# Minibinder Mutations at the Interface with an IrrE-like Domain

The target is an IrrE N-terminal-like domain-containing protein from Bacillota.

Target sequence: MELPSVDSKISELVSNYETRDPFQLAKLLGISVIEEDLGEIYGYYNRANRIKMIHINSRLSEAEQRSTAAHELGHAVLHPSENTPMLSKVTIVSELKIEKEANYFATNLIIDKESYFDESEFQDVCVYGLLESHGLPEHFARYI

Starting minibinder: NEDDGPPLPEEYSEYNATQFARNLIRLHAMGDRKHLDITLGMFREHVKRYPQYQPKLDAIEEYLRAN

Structure prediction before any mutation:
């Protein structure tokens, strides 16, 4: 699957800031990252009093916190003026609407396709292992 | 408002309105008052920008008051 406008935004960010780390990008973009106990919710993005905030559930593993941060950064970058619904296990696999854009953004920000396609261009099992190691659902293989 | 940028496509704003309402029901059932208040504020801001969702906000506010 390809979303050229999202790809252009990722390329712009990586070129300007020389990192794919969503936490470093949030810092450089002036977006506050708040770790808090959100129960079973993964995270959300909101803007209040001109402050852009990404909220990450402190209960998540480090890999899941990173993938969640990348998802919420996608919302922040693509639709900075829109508060987003809280992300759940059900909605993180959604291919519909605005969540699809954020999932595509997260996958292609975290995974540098040029580095990995040279090594494993034909192994579906390798792709799923790569996704899992980055805290991304297997369903996101379609965004690569 | 000049700070808001272009509006979302209708299918996006409708999806968000639906998910705000679903989140409110779940947070209420969990007793998570803090995030219920935050989400309610976000849904109210959403309706200010997309007034067509006012009936959905009214329905969820009545539900929260009655339950």
């Amino acid at each position: 699957m390809e979303l050229p406008s999202v790809d252009s935004k990722i390329s712009e960010l990586v070129s300007n800031y020389e990192t794919r780390d969503p936490f470093q990008l949030a810092k450089l973009l002036g977006i506050s990252v708040i770790e808090e106990d959100l129960g079973e919710i993964y995270g959300y993005y909101n803007r209040a009093n001109r402050i852009k905030m990404i909220h990450i559930n402190s209960r998540l593993s480090e890999a899941e916190q990173r993938s969640t941060a990348a998802h919420e950064l996608g919302h922040a970058v693509l639709h900075p003026s829109e508060n987003t619904p809280m992300l759940s296990k059900v909605t993180i696999v959604s291919e519909l609407k605005i969540e699809k854009e954020a999932n595509y953004f997260a996958t292609n920000l975290i995974i540098d396709k040029e580095s990995y396609f040279d090594e494993s261009e034909f192994q579906d099992v390798c792709v799923y292992g790569l996704l899992e190691s980055h805290g991304l659902p297997e369903h996101f293989a379609r965004y690569i | 408002n000049e700070d808001d940028g272009p509006p979302l496509p209708e299918e996006y704003s409708e999806y968000n309105a639906t998910q705000f309402a679903r989140n409110l029901i779940r947070l209420h059932a969990m007793g998570d008052r803090k995030h219920l208040d935050i989400t309610l504020g976000m849904f109210r801001e959403h309706v200010k920008r997309y007034p067509q969702y006012q009936p959905k906000l009214d329905a969820i506010e009545e539900y929260l008051r009655a339950n």

All structures and binding effects described here come from computation, not measurement.

## 1. G5->A

With the starting design as the baseline, G5->A raises predicted affinity for the target. Both residues only graze target S81 from the binder's N-terminal loop. Nearby, binder D4 loses its bonds to target R47 and S81, while binder E2 gains salt bridges to R47 and K52 and rests against P80. Alanine is less flexible than glycine and may favor this arrangement. The variant becomes the baseline.

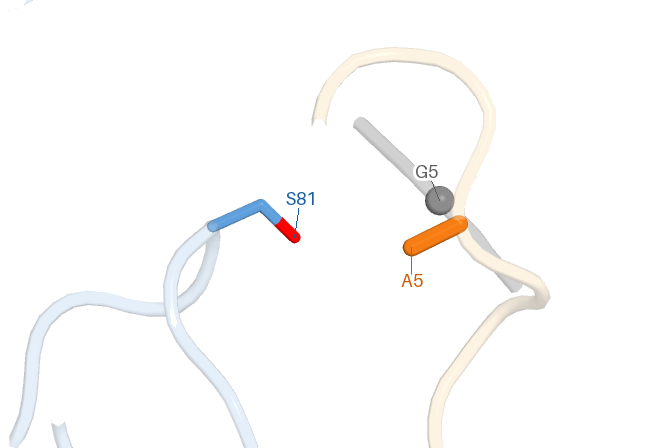
G5->A beside target S81, with the old side chain in gray, the new one in orange and target residues in blue. Each close-up shows one of several predicted models, with close polar atoms joined by dashes; only those that persist from model to model count as bonds in the text.

## 2. N16->I

According to the structural model, N16->I decreases binding. Either side chain in helix 1 lies against target P85, so the added hydrophobicity finds no new partner. Binder N23 also loses a hydrogen bond to the backbone of target M86, which may account for the decline. N16 stays.

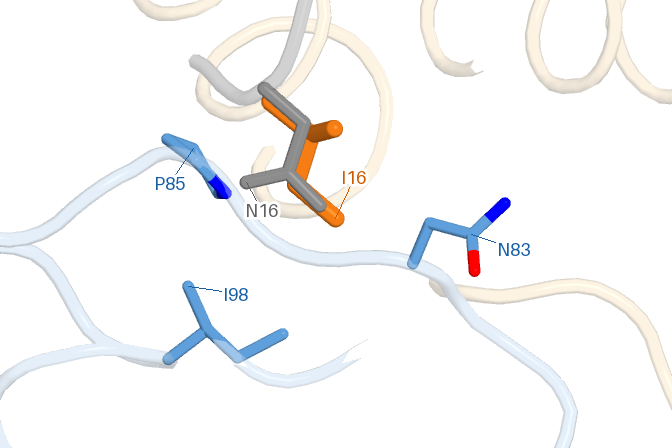
N16->I with target N83, P85 and I98.

## 3. T39->W and M42->I

Predicted affinity following T39->W and M42->I falls sharply, and no reliable binding arrangement emerges. In helix 2, T39 only brushes target M86, while M42 packs against Y44 and N83. Tryptophan may be too bulky, or branched isoleucine may lack methionine's reach; the effects cannot be separated. Neither mutation is kept.

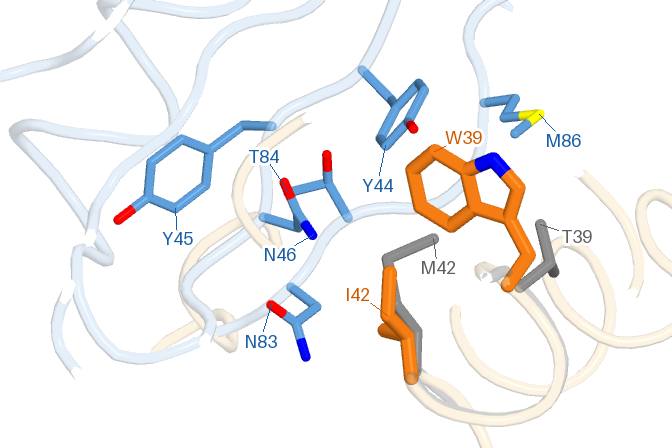
T39->W and M42->I overlaid on the baseline pose, near target Y44, N83 and M86.

## 4. Y12->Q

Y12->Q, when placed in the baseline, favorably shifts predicted binding. The helix 1 tyrosine lies against target H79, K97, I98 and E101 and hydrogen-bonds to E101. Glutamine keeps the I98 contact and instead hydrogen-bonds to the backbone of K97 and I98.

Binder E11 now reaches target L96 and binder N23 meets M86, although binder Y15 leaves I98 and E99. The amide's fit to the target backbone plausibly outweighs the lost aromatic surface. This variant becomes the baseline.

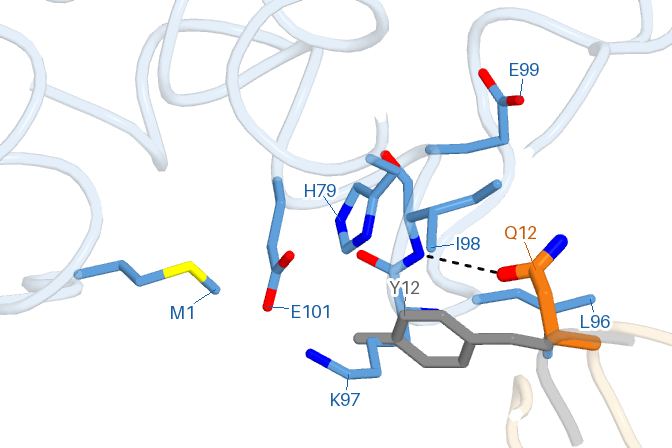
Y12->Q with target H79, K97, I98 and E101.

## 5. E2->V and Q12->K

E2->V with Q12->K leaves predicted affinity greatly diminished, with no dependable placement of the binder. Valine cannot form E2's salt bridges to target R47 and K52, and lysine replaces the backbone-binding amide with a positive charge near target K97. Either change could be responsible, and both are dropped.

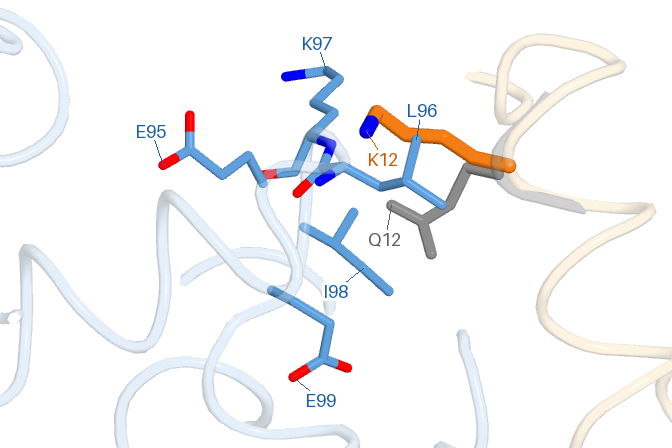
Q12->K overlaid on the baseline pose, near target L96, K97 and I98.

## 6. Y15->L

Against the baseline, Y15->L greatly lowers predicted affinity. Leucine preserves this helix 1 position's contact with target L96 and adds E95. However, binder E11 loses L96, and binder Q12 loses its packing and hydrogen bond with I98. Despite new contacts from binder N16, the smaller side chain appears to seat the helix less well. Y15 stays.

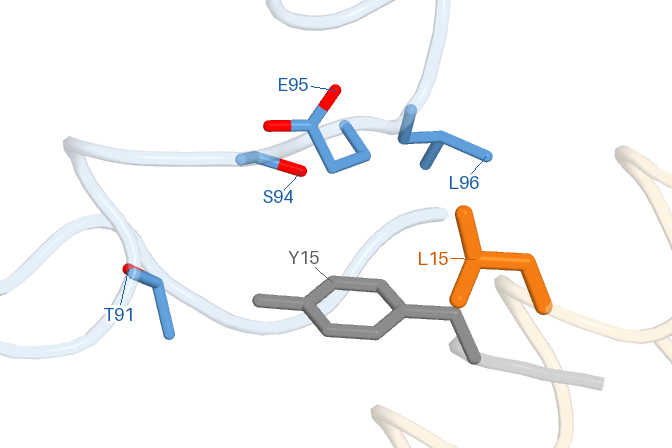
Y15->L with target S94, E95 and L96.

## 7. D3->Q

In the model, D3->Q strongly decreases binding. Aspartate in the N-terminal loop forms salt bridges with target R47 and R50, whereas neutral glutamine makes no lasting contact. The arginines evidently favor a negative charge over mere polarity, and D3 is retained.

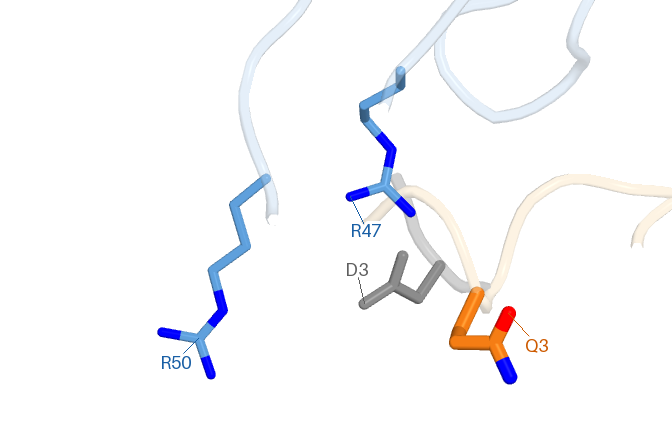
D3->Q with target R47 and R50.

## 8. M42->N

Computed affinity following M42->N drops steeply, and the binder's position becomes uncertain. Methionine extends from helix 2 to target Y44, N46 and N83. Short, polar asparagine probably cannot fill that space. Together with variant 3, this suggests a need for a long, flexible, nonpolar side chain. M42 stays.

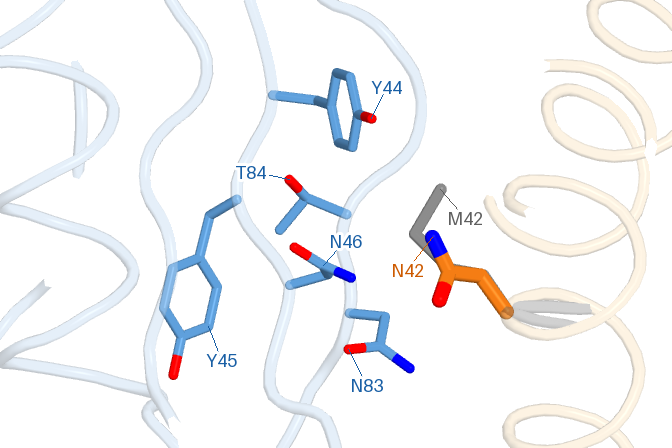
M42->N overlaid on the baseline pose, near target Y44, N46 and N83.

## 9. M30->Q and K34->Y

M30->Q and K34->Y together shift predicted binding favorably. Position 30, in helix 1, has no persistent target contact before or after. In helix 2, K34's salt bridge with target E36 gives way to a glancing tyrosine contact, while binder R26 gains packing against target I41. These contacts do not clearly explain the gain, and neither mutation can be credited alone. Both enter the baseline.

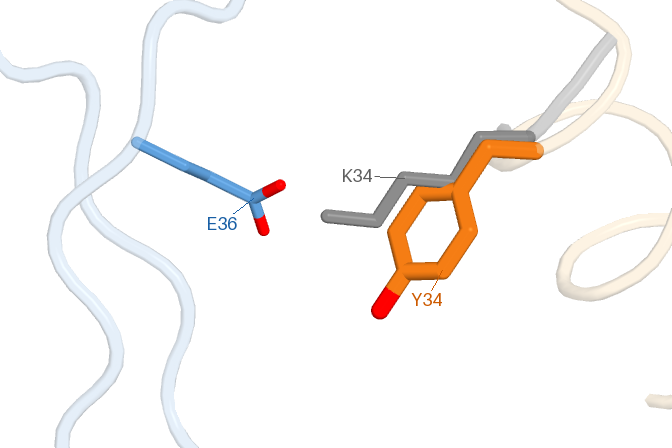
K34->Y beside target E36.

## 10. E11->S

E11->S leaves predicted affinity far below the baseline. The helix 1 glutamate rests against target L96, but serine maintains no contact, and the binder docks differently. Glutamate's methylene groups can pack against leucine, so side-chain length may matter here. E11 is retained.

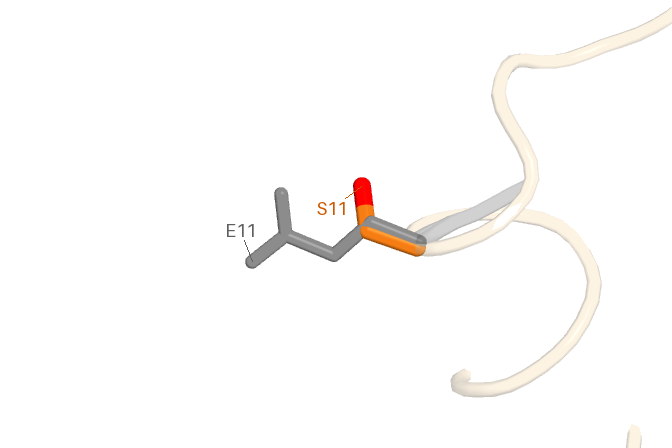
E11->S, with the baseline binder overlaid on the new pose and no target residue near enough to draw.

## 11. L8->Q

Relative to the baseline, L8->Q greatly lowers predicted affinity and yields no trustworthy complex. Leucine packs against target E82 and I98 from the loop before helix 1. A polar amide is probably a poor substitute beside the hydrophobic I98. L8 stays.

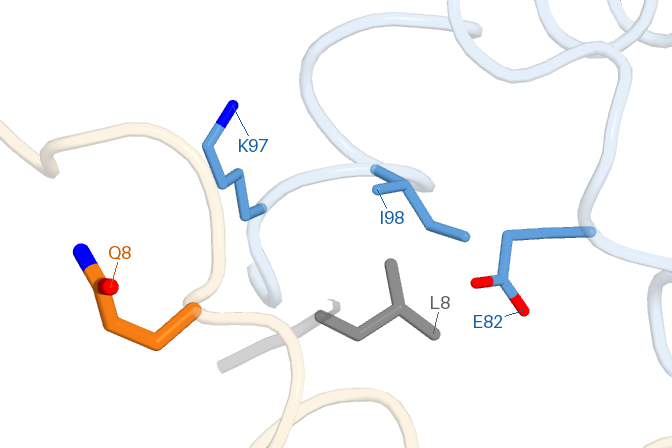
L8->Q overlaid on the baseline pose, near target E82, K97 and I98.

## 12. E11->S and E45->Q

The model predicts that E11->S with E45->Q strongly decreases binding. Position 11 again loses target L96, and the binder again changes orientation. In helix 2, E45 only skims target N83, whereas Q45 hydrogen-bonds to N46 and the backbone of R47. Since E11->S alone causes a large loss, E45->Q cannot be judged, beyond failing to rescue it. Neither is kept.

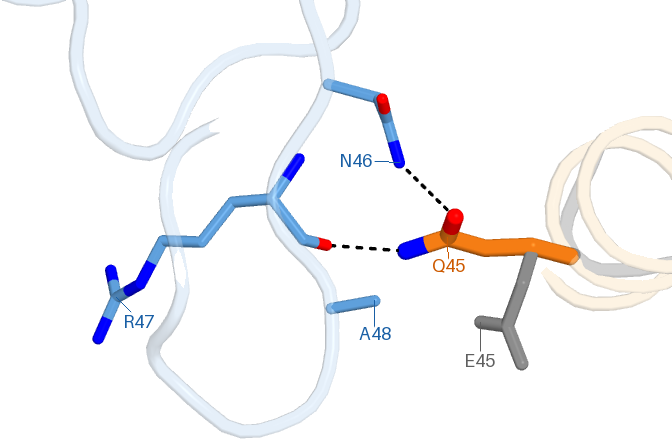
E45->Q near target N46, R47 and A48, with the baseline binder overlaid on the new pose.

## 13. F20->Y

Predicted affinity following F20->Y decreases. Phenylalanine in helix 1 covers target N83, T84 and P85. Tyrosine keeps the T84 and P85 contacts and hydrogen-bonds to the N83 backbone. Elsewhere, binder E45 gains a hydrogen bond to N83, but binder Q12 loses its bond to K97, and binder N23 and Y50 lose packing on M86 and E82, respectively. Accommodating the hydroxyl may cost more than it returns. F20 stays.

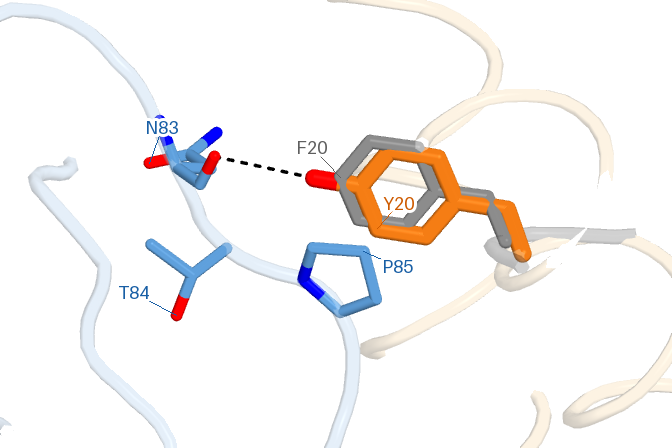
F20->Y with target N83, T84 and P85.

## 14. H35->V

Placed in the baseline, H35->V shifts predicted binding very unfavorably, leaving the docking unresolved. The helix 2 histidine hydrogen-bonds to target E36 and packs against E36, L38 and M86. Valine cannot make that bond and is probably too short to span these residues. H35 is retained.

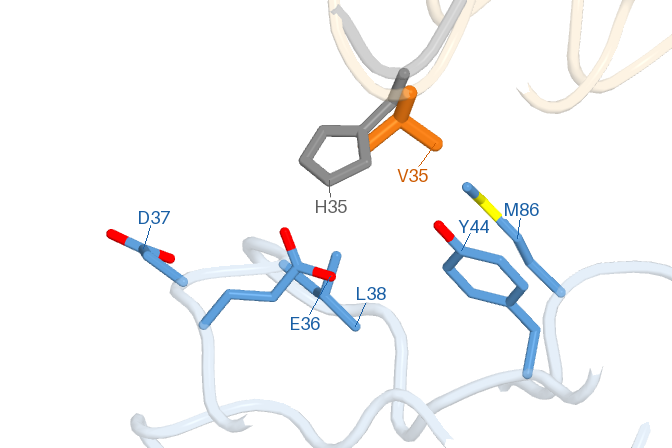
H35->V overlaid on the baseline pose, near target E36, L38 and M86.

## 15. Q12->E

Q12->E leaves predicted affinity much diminished, with no convincing bound structure. Glutamine contacts target L96 and I98 and bonds to the backbone of K97 and I98. Glutamate has nearly the same shape, but its carboxylate cannot donate hydrogen bonds and brings negative charge near target E99. Either difference could explain the loss. Q12 stays.

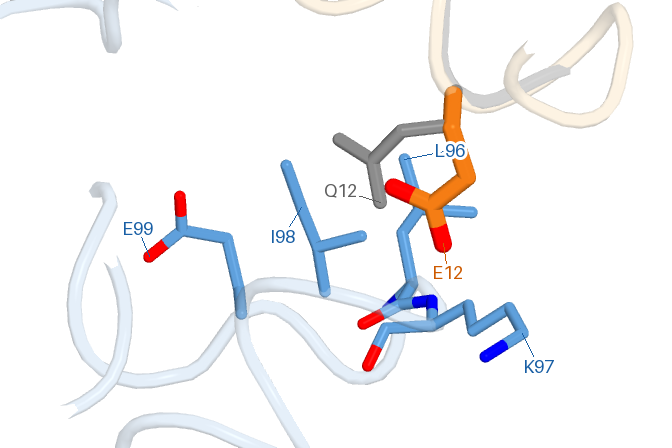
Q12->E overlaid on the baseline pose, near target L96, K97, I98 and E99.

## 16. E2->L and F20->L

Compared with the baseline, E2->L with F20->L greatly lowers predicted affinity, and the model cannot place the binder reliably. Leucine removes the charge that pairs with target R47 and K52, and at position 20 offers less surface for target N83, T84 and P85. The individual costs are unknown, and neither mutation is kept.

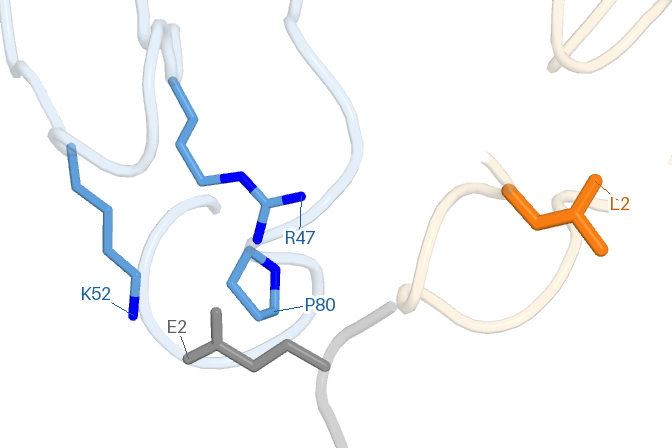
E2->L overlaid on the baseline pose, near target R47, K52 and P80.

## The resulting design

The best design is variant 9, carrying G5->A, Y12->Q, M30->Q and K34->Y. It is predicted to bind far better than the starting design, with a confidently modelled interface.

Final sequence: NEDDAPPLPEEQSEYNATQFARNLIRLHAQGDRYHLDITLGMFREHVKRYPQYQPKLDAIEEYLRAN

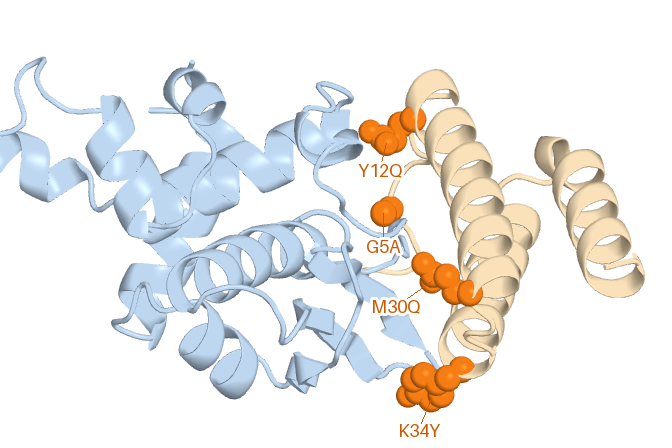
The final complex, with the target in pale blue, the binder in pale orange and side chains that differ from the start as orange spheres.

## What the target favors

The predictions favor an acidic N-terminal loop facing target R47, R50 and K52. Binder D3 is supported directly, while E2 is replaced only alongside other mutations. Alanine is preferred to glycine at position 5.

Around target L96 to I98, they favor hydrophobic L8, long E11, aromatic Y15 and the neutral amide of Q12. Along target N83 to P85, they prefer binder F20 to tyrosine and binder N16 to isoleucine. In helix 2, H35 supplies a hydrogen-bonding ring between target E36, L38 and M86, and M42 supplies nonpolar reach toward Y44. Binder R49 and Y50 engage target E82 but remain untested, and binder Q30 and Y34 are favored only as a pair.

The models argue against neutralizing binder D3, charging position 12, making position 8 polar, or shortening positions 11, 15, 35 and 42. They also caution against adding a hydrogen bond at the expense of established contacts elsewhere.